# Refining a minibinder against a bacterial EthD domain-containing protein

Target, the EthD domain-containing protein: MINLTIVLNEKPGTDRGEALRYWRETHGPIAGRIPGVRRYVQHHAVGAPEGDPPFLGVASLYFDDQEAFAAATGSPEFAAAVADVENFADPQMTTAFTEDVVVVD

Starting minibinder, 84 residues: SEEEIARRFKAVLRKDAEEALDKVEEFMKENGFSPEVLKFFRAFRKVVGGASADDQYFFLKTFFKVREPEMLEELLKFLKEYAQ

Folding the sequences together gives this model.
């Protein structure tokens, strides 16, 4: 299983609380329709050890394999989800494909 | 070989991924890819463009394999020539 991990940044001049609400309530259902997504987790940055959180949050989208993800990128649902990001976050994303290592369950 | 093409093109991606992906998009336009497929490729780029060169190359090949499998050989030929 492959995890598309995306760091989402705050959009300058926007209210963080409203951005997080939009992400949860509006964007979530949009991205949740991407074909082949097996699990979708939103990590909302709610604080930091010092100062303000350095990002808005982190999205984790799980696909069965790299081919399932590649197939998803050719869907209108994927295009709609990417286009919707600017409604609540900086459209520049930092991405990685990650693998879960469960140390403590 | 495909392995040599991969190594050379990944080096190009590490130098300037945006330019390399622009060239792939130009290749797609020159080869008559539909506006719909080009739209999907642009969404793909926004997500994959922030990834490593290894992942960018892998997903580029897989995007073609899934969407336009008959063009995969022509893509590899283009990448070989571009990454000389």
């Amino acid at each position: 299983m492959i995890n598309l991990t995306i760091v989402l940044n705050e959009k300058p001049g926007t209210d963080r609380g409203e951005a997080l609400r939009y992400w949860r309530e509006t964007h979530g259902p949009i991205a949740g329709r991407i074909p082949g997504v097996r699990r979708y987790v939103q990590h909302h940055a709610v604080g930091a050890p010092e100062g303000d959180p350095p990002f808005l949050g982190v999205a984790s989208l799980y696909f069965d394999d790299q081919e399932a993800f590649a197939a998803a990128t050719g869907s209108p649902e994927f295009a709609a989800a990417v286009a919707d990001v600017e409604n609540f976050a900086d459209p520049q994303m930092t991405t990685a494909f990650t693998e879960d290592v469960v140390v403590v369950d | 070989s495909e392995e040599e093409i991969a190594r050379r093109f990944k080096a190009v991606l590490r130098k300037d991924a945006e330019e390399a992906l622009d060239k792939v998009e130009e290749f797609m336009k020159e080869n008559g890819f539909s506006p719909e497929v080009l739209k999907f490729f642009r969404a793909f780029r926004k997500v994959v463009g922030g990834a490593s060169a290894d992942d960018q190359y892998f997903f580029l090949k897989t995007f073609f394999k899934v969407r336009e499998p008959e063009m995969l050989e022509e893509l590899l030929k283009f990448l070989k020539e571009y990454a000389q």

The site centered on a largely helical stretch of the target from Q66 to V82, with L4, T95 and F97 joining from strands. It combined greasy side chains (F69, F78, V82), small residues that leave the backbone accessible (A70, A71, G74) and a polar pair (Q66, E67). The binder met this surface with helix 3, through residues from F40 to V48, and helix 4, through residues from D55 to R67.

None of these binders was made or assayed; all structures and binding effects are predictions. Each mutant was built on, and compared with, the best design up to that point, called the baseline.

## 1. K46→V/F59→V

The swaps K46→V/F59→V were predicted to diminish binding. In the baseline, binder K46 lay against target V82, while binder F59 reached target Q66, F69 and F97. Valine is shorter than either residue and less suited to helices, so it may have weakened both patches. The mutant could not be placed reliably on the target, and the baseline stood.

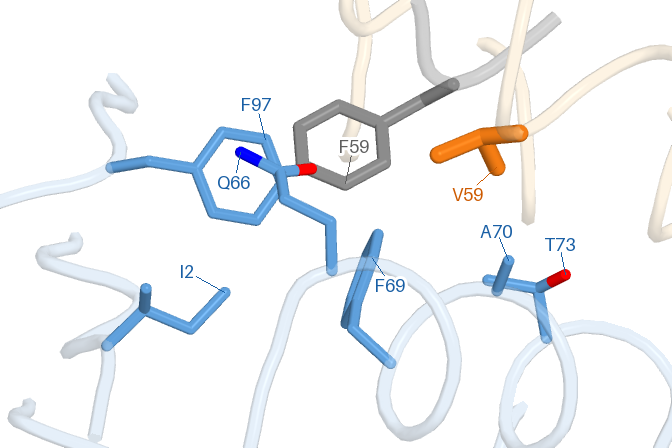
F59→V near target Q66, F69 and F97, with the old side chain in gray, the new one in orange and target residues in blue. Only one of the repeated predictions is pictured each time, with dashes for its possible hydrogen bonds; only those that persist from model to model count as bonds in the text.

## 2. A43→Y/V66→Y

With A43→Y/V66→Y, predicted affinity was lower. The binder's small A43 had nestled among target F78, A79 and V82, and its V66 had rested on target A71. Tyrosine may have been too bulky, particularly in place of alanine, but no dependable complex emerged to show this. Both swaps were dropped.

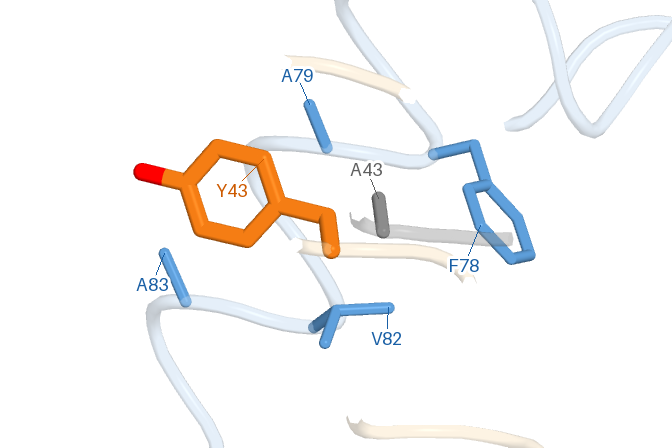
A43→Y beside target F78, A79, V82 and A83.

## 3. F40→M

The single swap F40→M gave a predicted gain. In helix 3, the phenylalanine had covered target G74, S75 and P76, whereas methionine lay against P76 and A79.

Helix 4 changed its contacts too: binder F58 picked up target E67 and A70, and binder F63 reached target G74. Meanwhile binder D55 left target F97, and binder R67 lost its hydrogen bond to the target G74 backbone. A flexible side chain may have let the helices settle more comfortably than the rigid ring had. M40 entered the baseline.

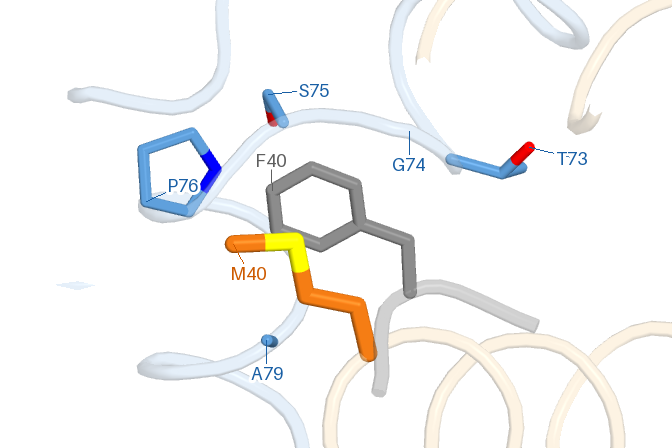
F40→M alongside target G74, S75, P76 and A79.

## 4. V47→F/F58→H/F59→M

The predicted effect of V47→F/F58→H/F59→M was negative. Binder F47 kept valine's target neighbors L4, F69 and F78 and added I6, V82 and M93, but the backbone hydrogen bond to target T95 gave way to simple packing. Binder V48 also left target F69.

On helix 4, H58 lost the phenylalanine's hold on target Q66, E67 and A70, and M59 no longer reached target F97. These losses apparently outweighed the extra packing and a new hydrogen bond from binder T62 to target E67. The mutant was set aside.

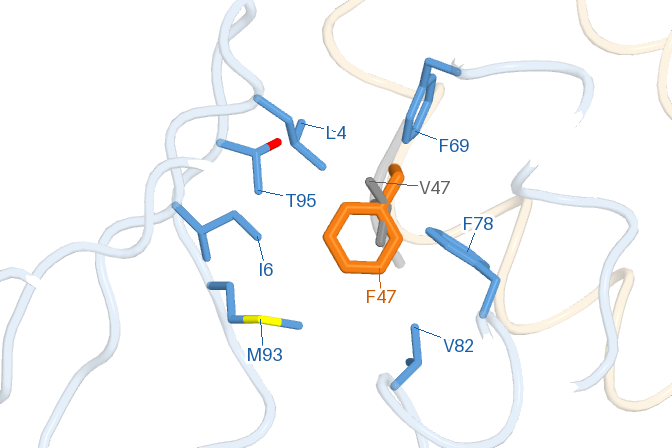
V47→F among target L4, I6, F69, F78, V82, M93 and T95.

## 5. M40→N/F44→H

The M40→N/F44→H mutant was less likely to bind, by the model. Binder N40 traded packing against target P76 and A79 for a hydrogen bond to the G74 backbone. Binder H44 stayed against target T73, as phenylalanine had, and also hydrogen-bonded to it. Polar groups must shed water to enter an interface, and the new bonds may not have repaid that cost. M40 and F44 stayed.

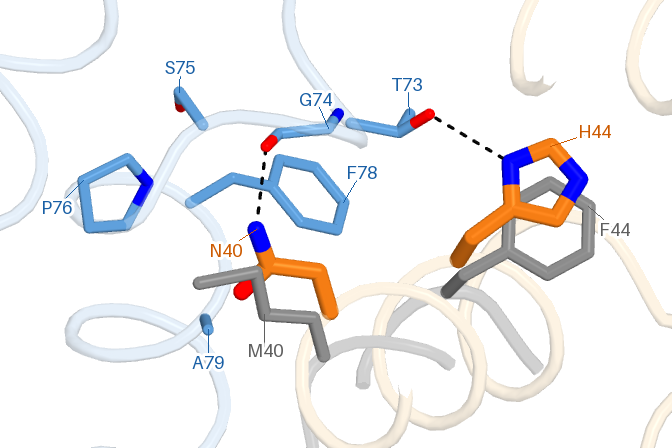
M40→N/F44→H near target T73, G74, P76 and A79.

## 6. Q56→L/T62→R/E68→K

Together, Q56→L/T62→R/E68→K were predicted to boost binding. In helix 4, R62 retained threonine's contacts with target A70 and A71 and extended to target E67, forming a salt bridge. Binder V47 lost touch with target F69, and binder positions 56 and 68 had no lasting target contact before or after. The charge pairing is the most visible explanation, although its contribution was not isolated. All three swaps were carried forward.

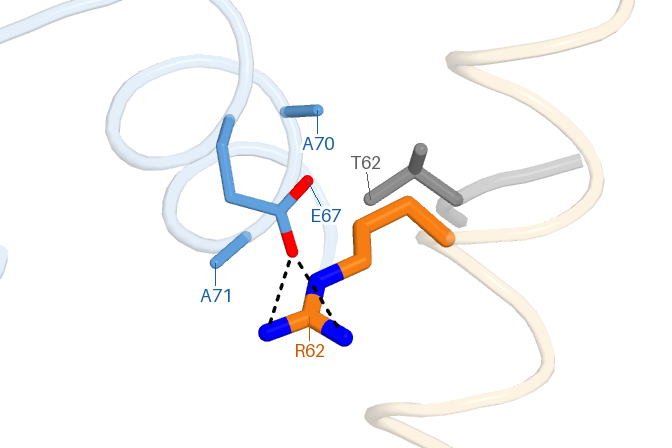
T62→R beside target E67, A70 and A71.

## 7. K46→F/D55→I/R62→L

A large predicted loss followed K46→F/D55→I/R62→L. In the baseline, binder K46 leaned on target V82, binder D55 hydrogen-bonded to target Q66, and binder R62 paired with target E67. Hydrophobic replacements could supply neither polar interaction, which may explain why the mutant had no convincing position on the target. It was discarded.

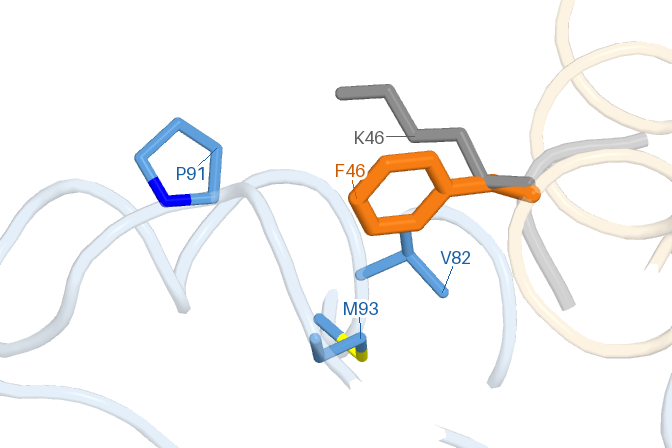
K46→F near target V82, P91 and M93.

## 8. P35→E/A51→S/A53→P

Predicted affinity was higher with P35→E/A51→S/A53→P. None of the original residues had steadily contacted the target, and afterward only S51, in the binder loop between helices 3 and 4, grazed target F97. The contacts do not explain the result, though proline near the start of helix 4 may have steadied the binder's shape. This mutant became the baseline.

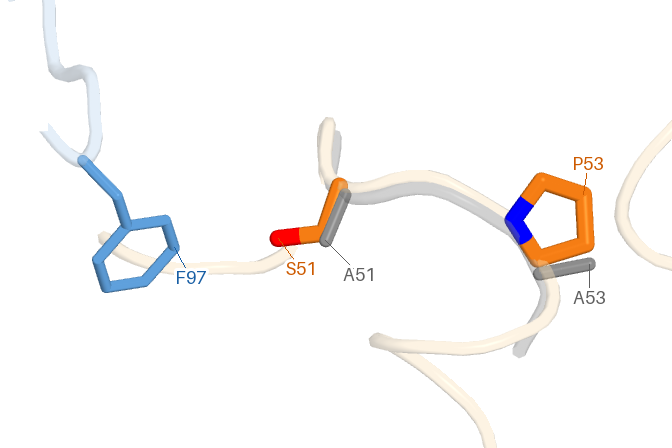
A51→S/A53→P with target F97.

## 9. M40→R/R62→E

The pair M40→R/R62→E produced a predicted loss. Binder R40 preserved the packing against target P76 and A79 and added a hydrogen bond to the G74 backbone. Binder E62 still touched target A70, but put a negative charge beside target E67 where the salt bridge had been. Binder V66 also slipped off target G74. Repulsion is a plausible cause, though R40 may have shared the blame, and neither swap was kept.

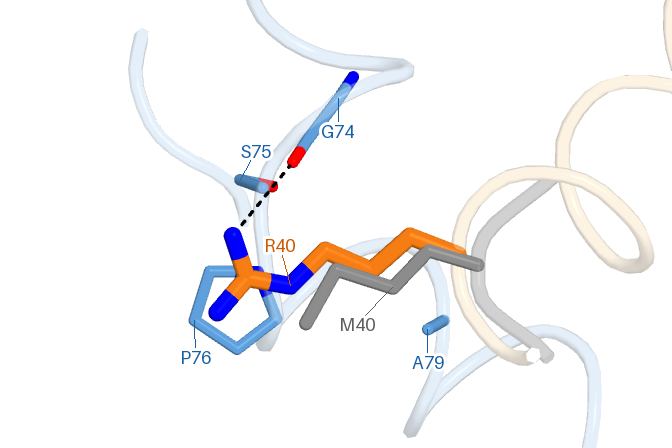
M40→R next to target G74, S75, P76 and A79.

## 10. V37→D/L79→M

By the model, V37→D/L79→M made the design more likely to bind. Neither binder position, 37 in helix 3 or 79 in helix 5, held a steady contact with the target in either design, so the interface offers no explanation. Both swaps joined the baseline.

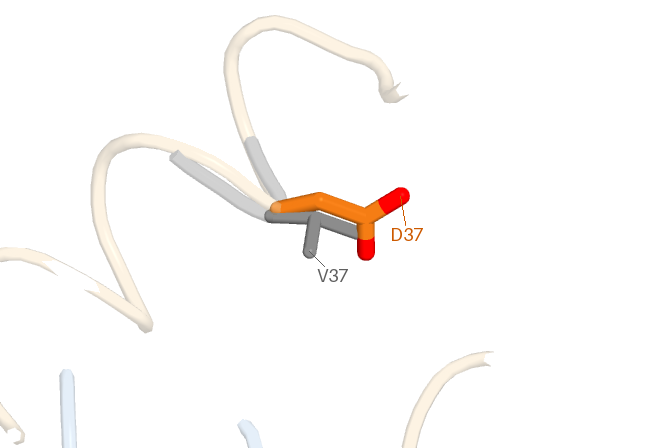
V37→D, with no target residue near enough to be drawn.

## 11. K46→F/F59→Y/V66→W

The combination K46→F/F59→Y/V66→W was predicted to diminish binding sharply. Binder F46 kept target V82 and added M93. Binder Y59 kept target Q66, F69, A70 and F97 while gaining a hydrogen bond to Q66. Binder W66 covered target A71 and G74 as valine had, and binder A43 gained target F78.

Nothing in these contacts accounts for the drop: bulkier side chains touched more of the target without improving the prediction. The baseline was retained.

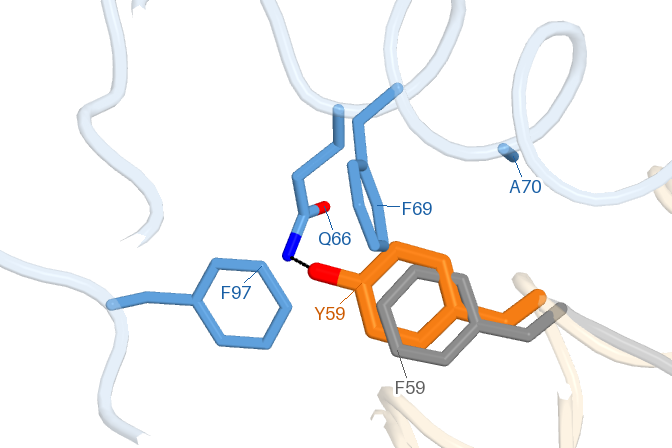
F59→Y among target Q66, F69, A70 and F97.

## 12. K46→L/F58→A

Predicted affinity was much lower for K46→L/F58→A. Binder L46 still met target V82, but A58 in helix 4 fell short of target Q66, E67 and A70, which the phenylalanine had covered. Losing the ring's surface, the lysine's charge or both could have been responsible. Neither swap was adopted.

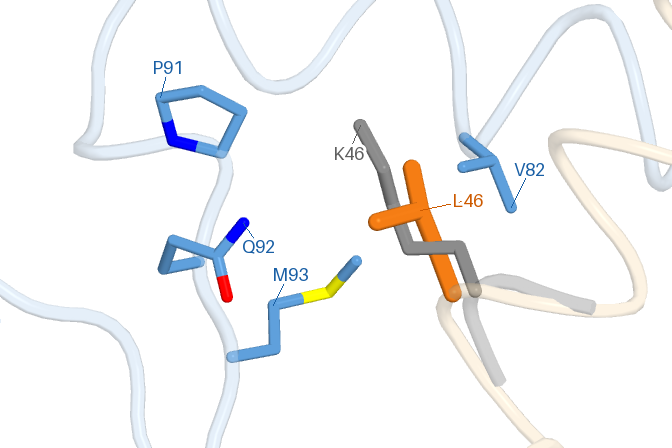
K46→L near target V82, P91, Q92 and M93.

## 13. M40→A/F58→W/F63→I

For M40→A/F58→W/F63→I, the predicted effect was strongly negative. Binder A40 touched only target G74, where methionine had spanned S75, P76 and A79. Binder I63 merely brushed target A70 and T73, where phenylalanine had pressed on T73 and G74. Binder W58 kept the old ring's partners.

Elsewhere, binder A43 and V48 gained target F78 and F97, respectively, while binder D55 lost its bond to target Q66 and binder V66 left target G74. Thinner coverage of the target from T73 to A79 may have been the main cost. The mutant was rejected.

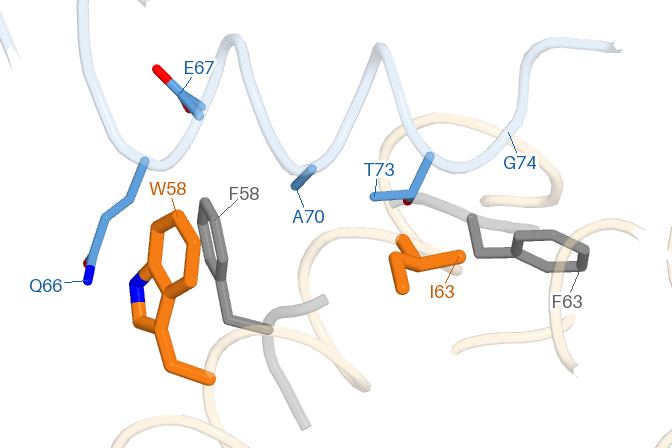
F58→W/F63→I facing target Q66, E67, A70, T73 and G74.

## 14. M40→E/R67→N

The swaps M40→E/R67→N brought a predicted gain. Binder E40 lay along target G74, S75 and P76, giving up methionine's contact with A79. Binder R67 had packed against target G74 and bonded to its backbone, whereas the shorter N67 hydrogen-bonded to the backbone of target A70.

Binder A43, K46 and R62 gained target F78, P91 and Q66, respectively. Binder D55 lost its bond to target Q66, and binder F58 left target Q66 and E67. The pattern suggests that the binder had resettled on the site, though neither swap can be credited alone. Both passed into the baseline.

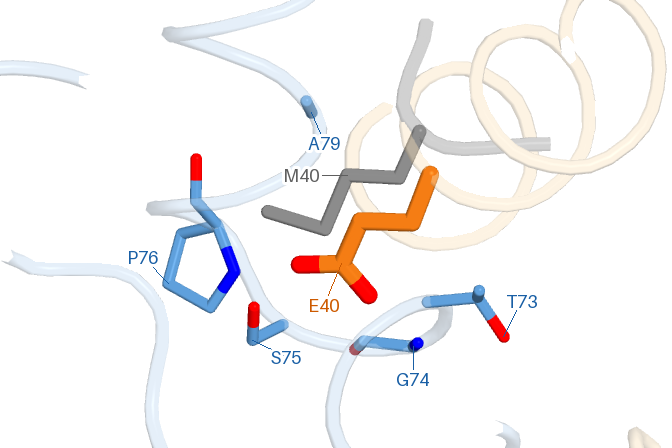
M40→E alongside target G74, S75, P76 and A79.

## 15. K46→W/V47→H/V48→Q

The K46→W/V47→H/V48→Q mutant was far less likely to bind, by the model. In the baseline's helix 3, K46 lay against target V82, P91 and M93, and V48 against target F69. Between them, V47 touched target L4 and F78 and made a backbone hydrogen bond to T95. Polar side chains probably suited this greasy patch poorly, and tryptophan may have crowded it, but the modelled complex was too uncertain to tell. The baseline stood.

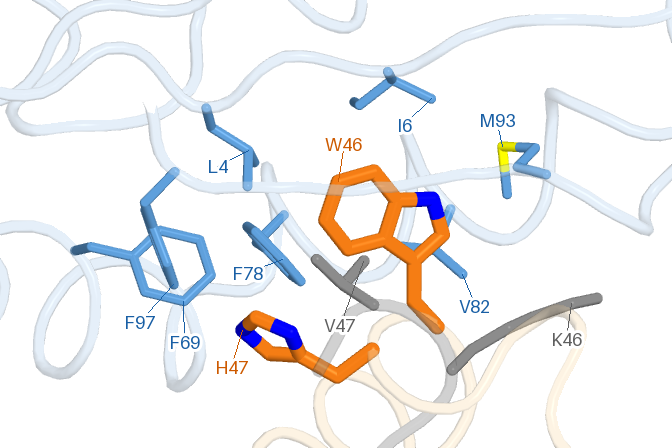
K46→W/V47→H near target L4, F69, F78, V82 and M93.

## 16. N67→Q

On its own, N67→Q caused a large predicted loss. Glutamine carries the same amide as asparagine on a chain one carbon longer, yet it lost the hydrogen bond to the target A70 backbone and only skimmed target G74.

Binder E40 shifted from target G74 and S75 toward A79, and binder A43 left target F78, while binder D55 and F58 returned to target Q66. Asparagine's reach therefore appeared well matched to that backbone, and N67 was retained.

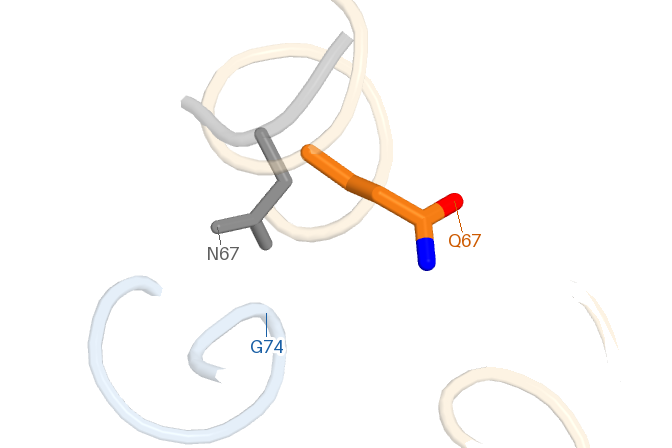
N67→Q near target G74, with the old binder overlaid on the new pose.

## 17. E40→R/R62→T

With E40→R/R62→T, predicted affinity was far lower. Binder R40 met target P76 and A79 but left G74 and S75. Binder T62 touched target A70 and A71, short of the Q66 and E67 that arginine had reached.

Binder F44 and F63 both came off target T73, and binder K46 left target P91. Renewed contacts from binder D55 and F58 around target Q66 and E67 seemingly could not offset this loosening across both helices. Neither swap was kept.

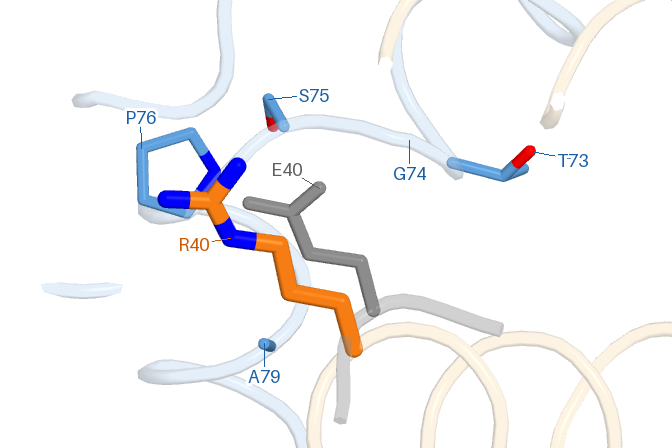
E40→R beside target G74, S75, P76 and A79.

## The resulting design

Mutant 14 was the best overall, with far higher predicted affinity than the starting design. It carried P35→E/V37→D/F40→E/A51→S/A53→P/Q56→L/T62→R/R67→N/E68→K/L79→M, and its interface was modelled with confidence.

Final sequence: SEEEIARRFKAVLRKDAEEALDKVEEFMKENGFSEEDLKEFRAFRKVVGGSSPDDLYFFLKRFFKVNKPEMLEELLKFMKEYAQ

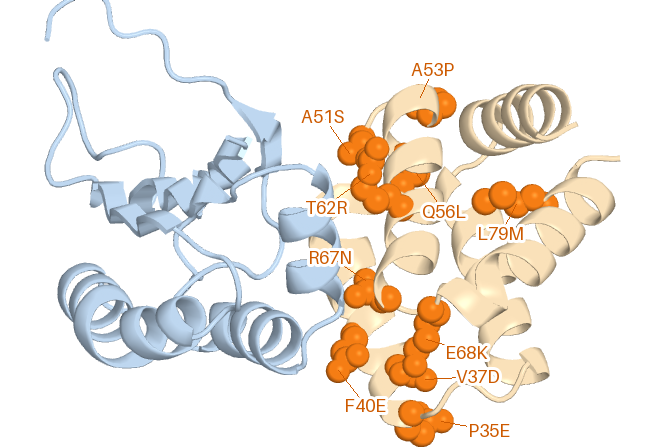
The whole final complex, with the target in pale blue, the binder in pale orange and side chains that differ from the start as orange spheres.

## What this target wants from a binder

On binder helix 3, the predictions favor compact nonpolar side chains at 43, 47 and 48, facing target L4, F69, F78 and V82. They also favor lysine at 46, against target V82, P91 and M93: every mutant that replaced it fared worse, though each carried other swaps. At binder position 40, beside target P76, they favor a flexible chain of moderate length, either methionine or, together with N67, glutamate.

The favored design keeps binder F44 and F63 over target T73, and binder F59 against target F97. Binder F58 also stayed, although it ended without a steady target contact. Helix 4 appears best served by a long, positive side chain at 62, near target E67, and by asparagine at 67, bonded to the target A70 backbone. The preference for asparagine over glutamine there is especially clear because a single swap showed it.

The predictions argue against a negative charge facing target E67, polar replacements in the greasy patches, large rings at binder positions 43, 47 and 66, and smaller residues in place of the phenylalanines at 58, 59 and 63. These cautions come from combined swaps and are less certain individually. Swaps away from the interface sometimes brought predicted gains, while extra bulk or an added hydrogen bond was no guarantee of one.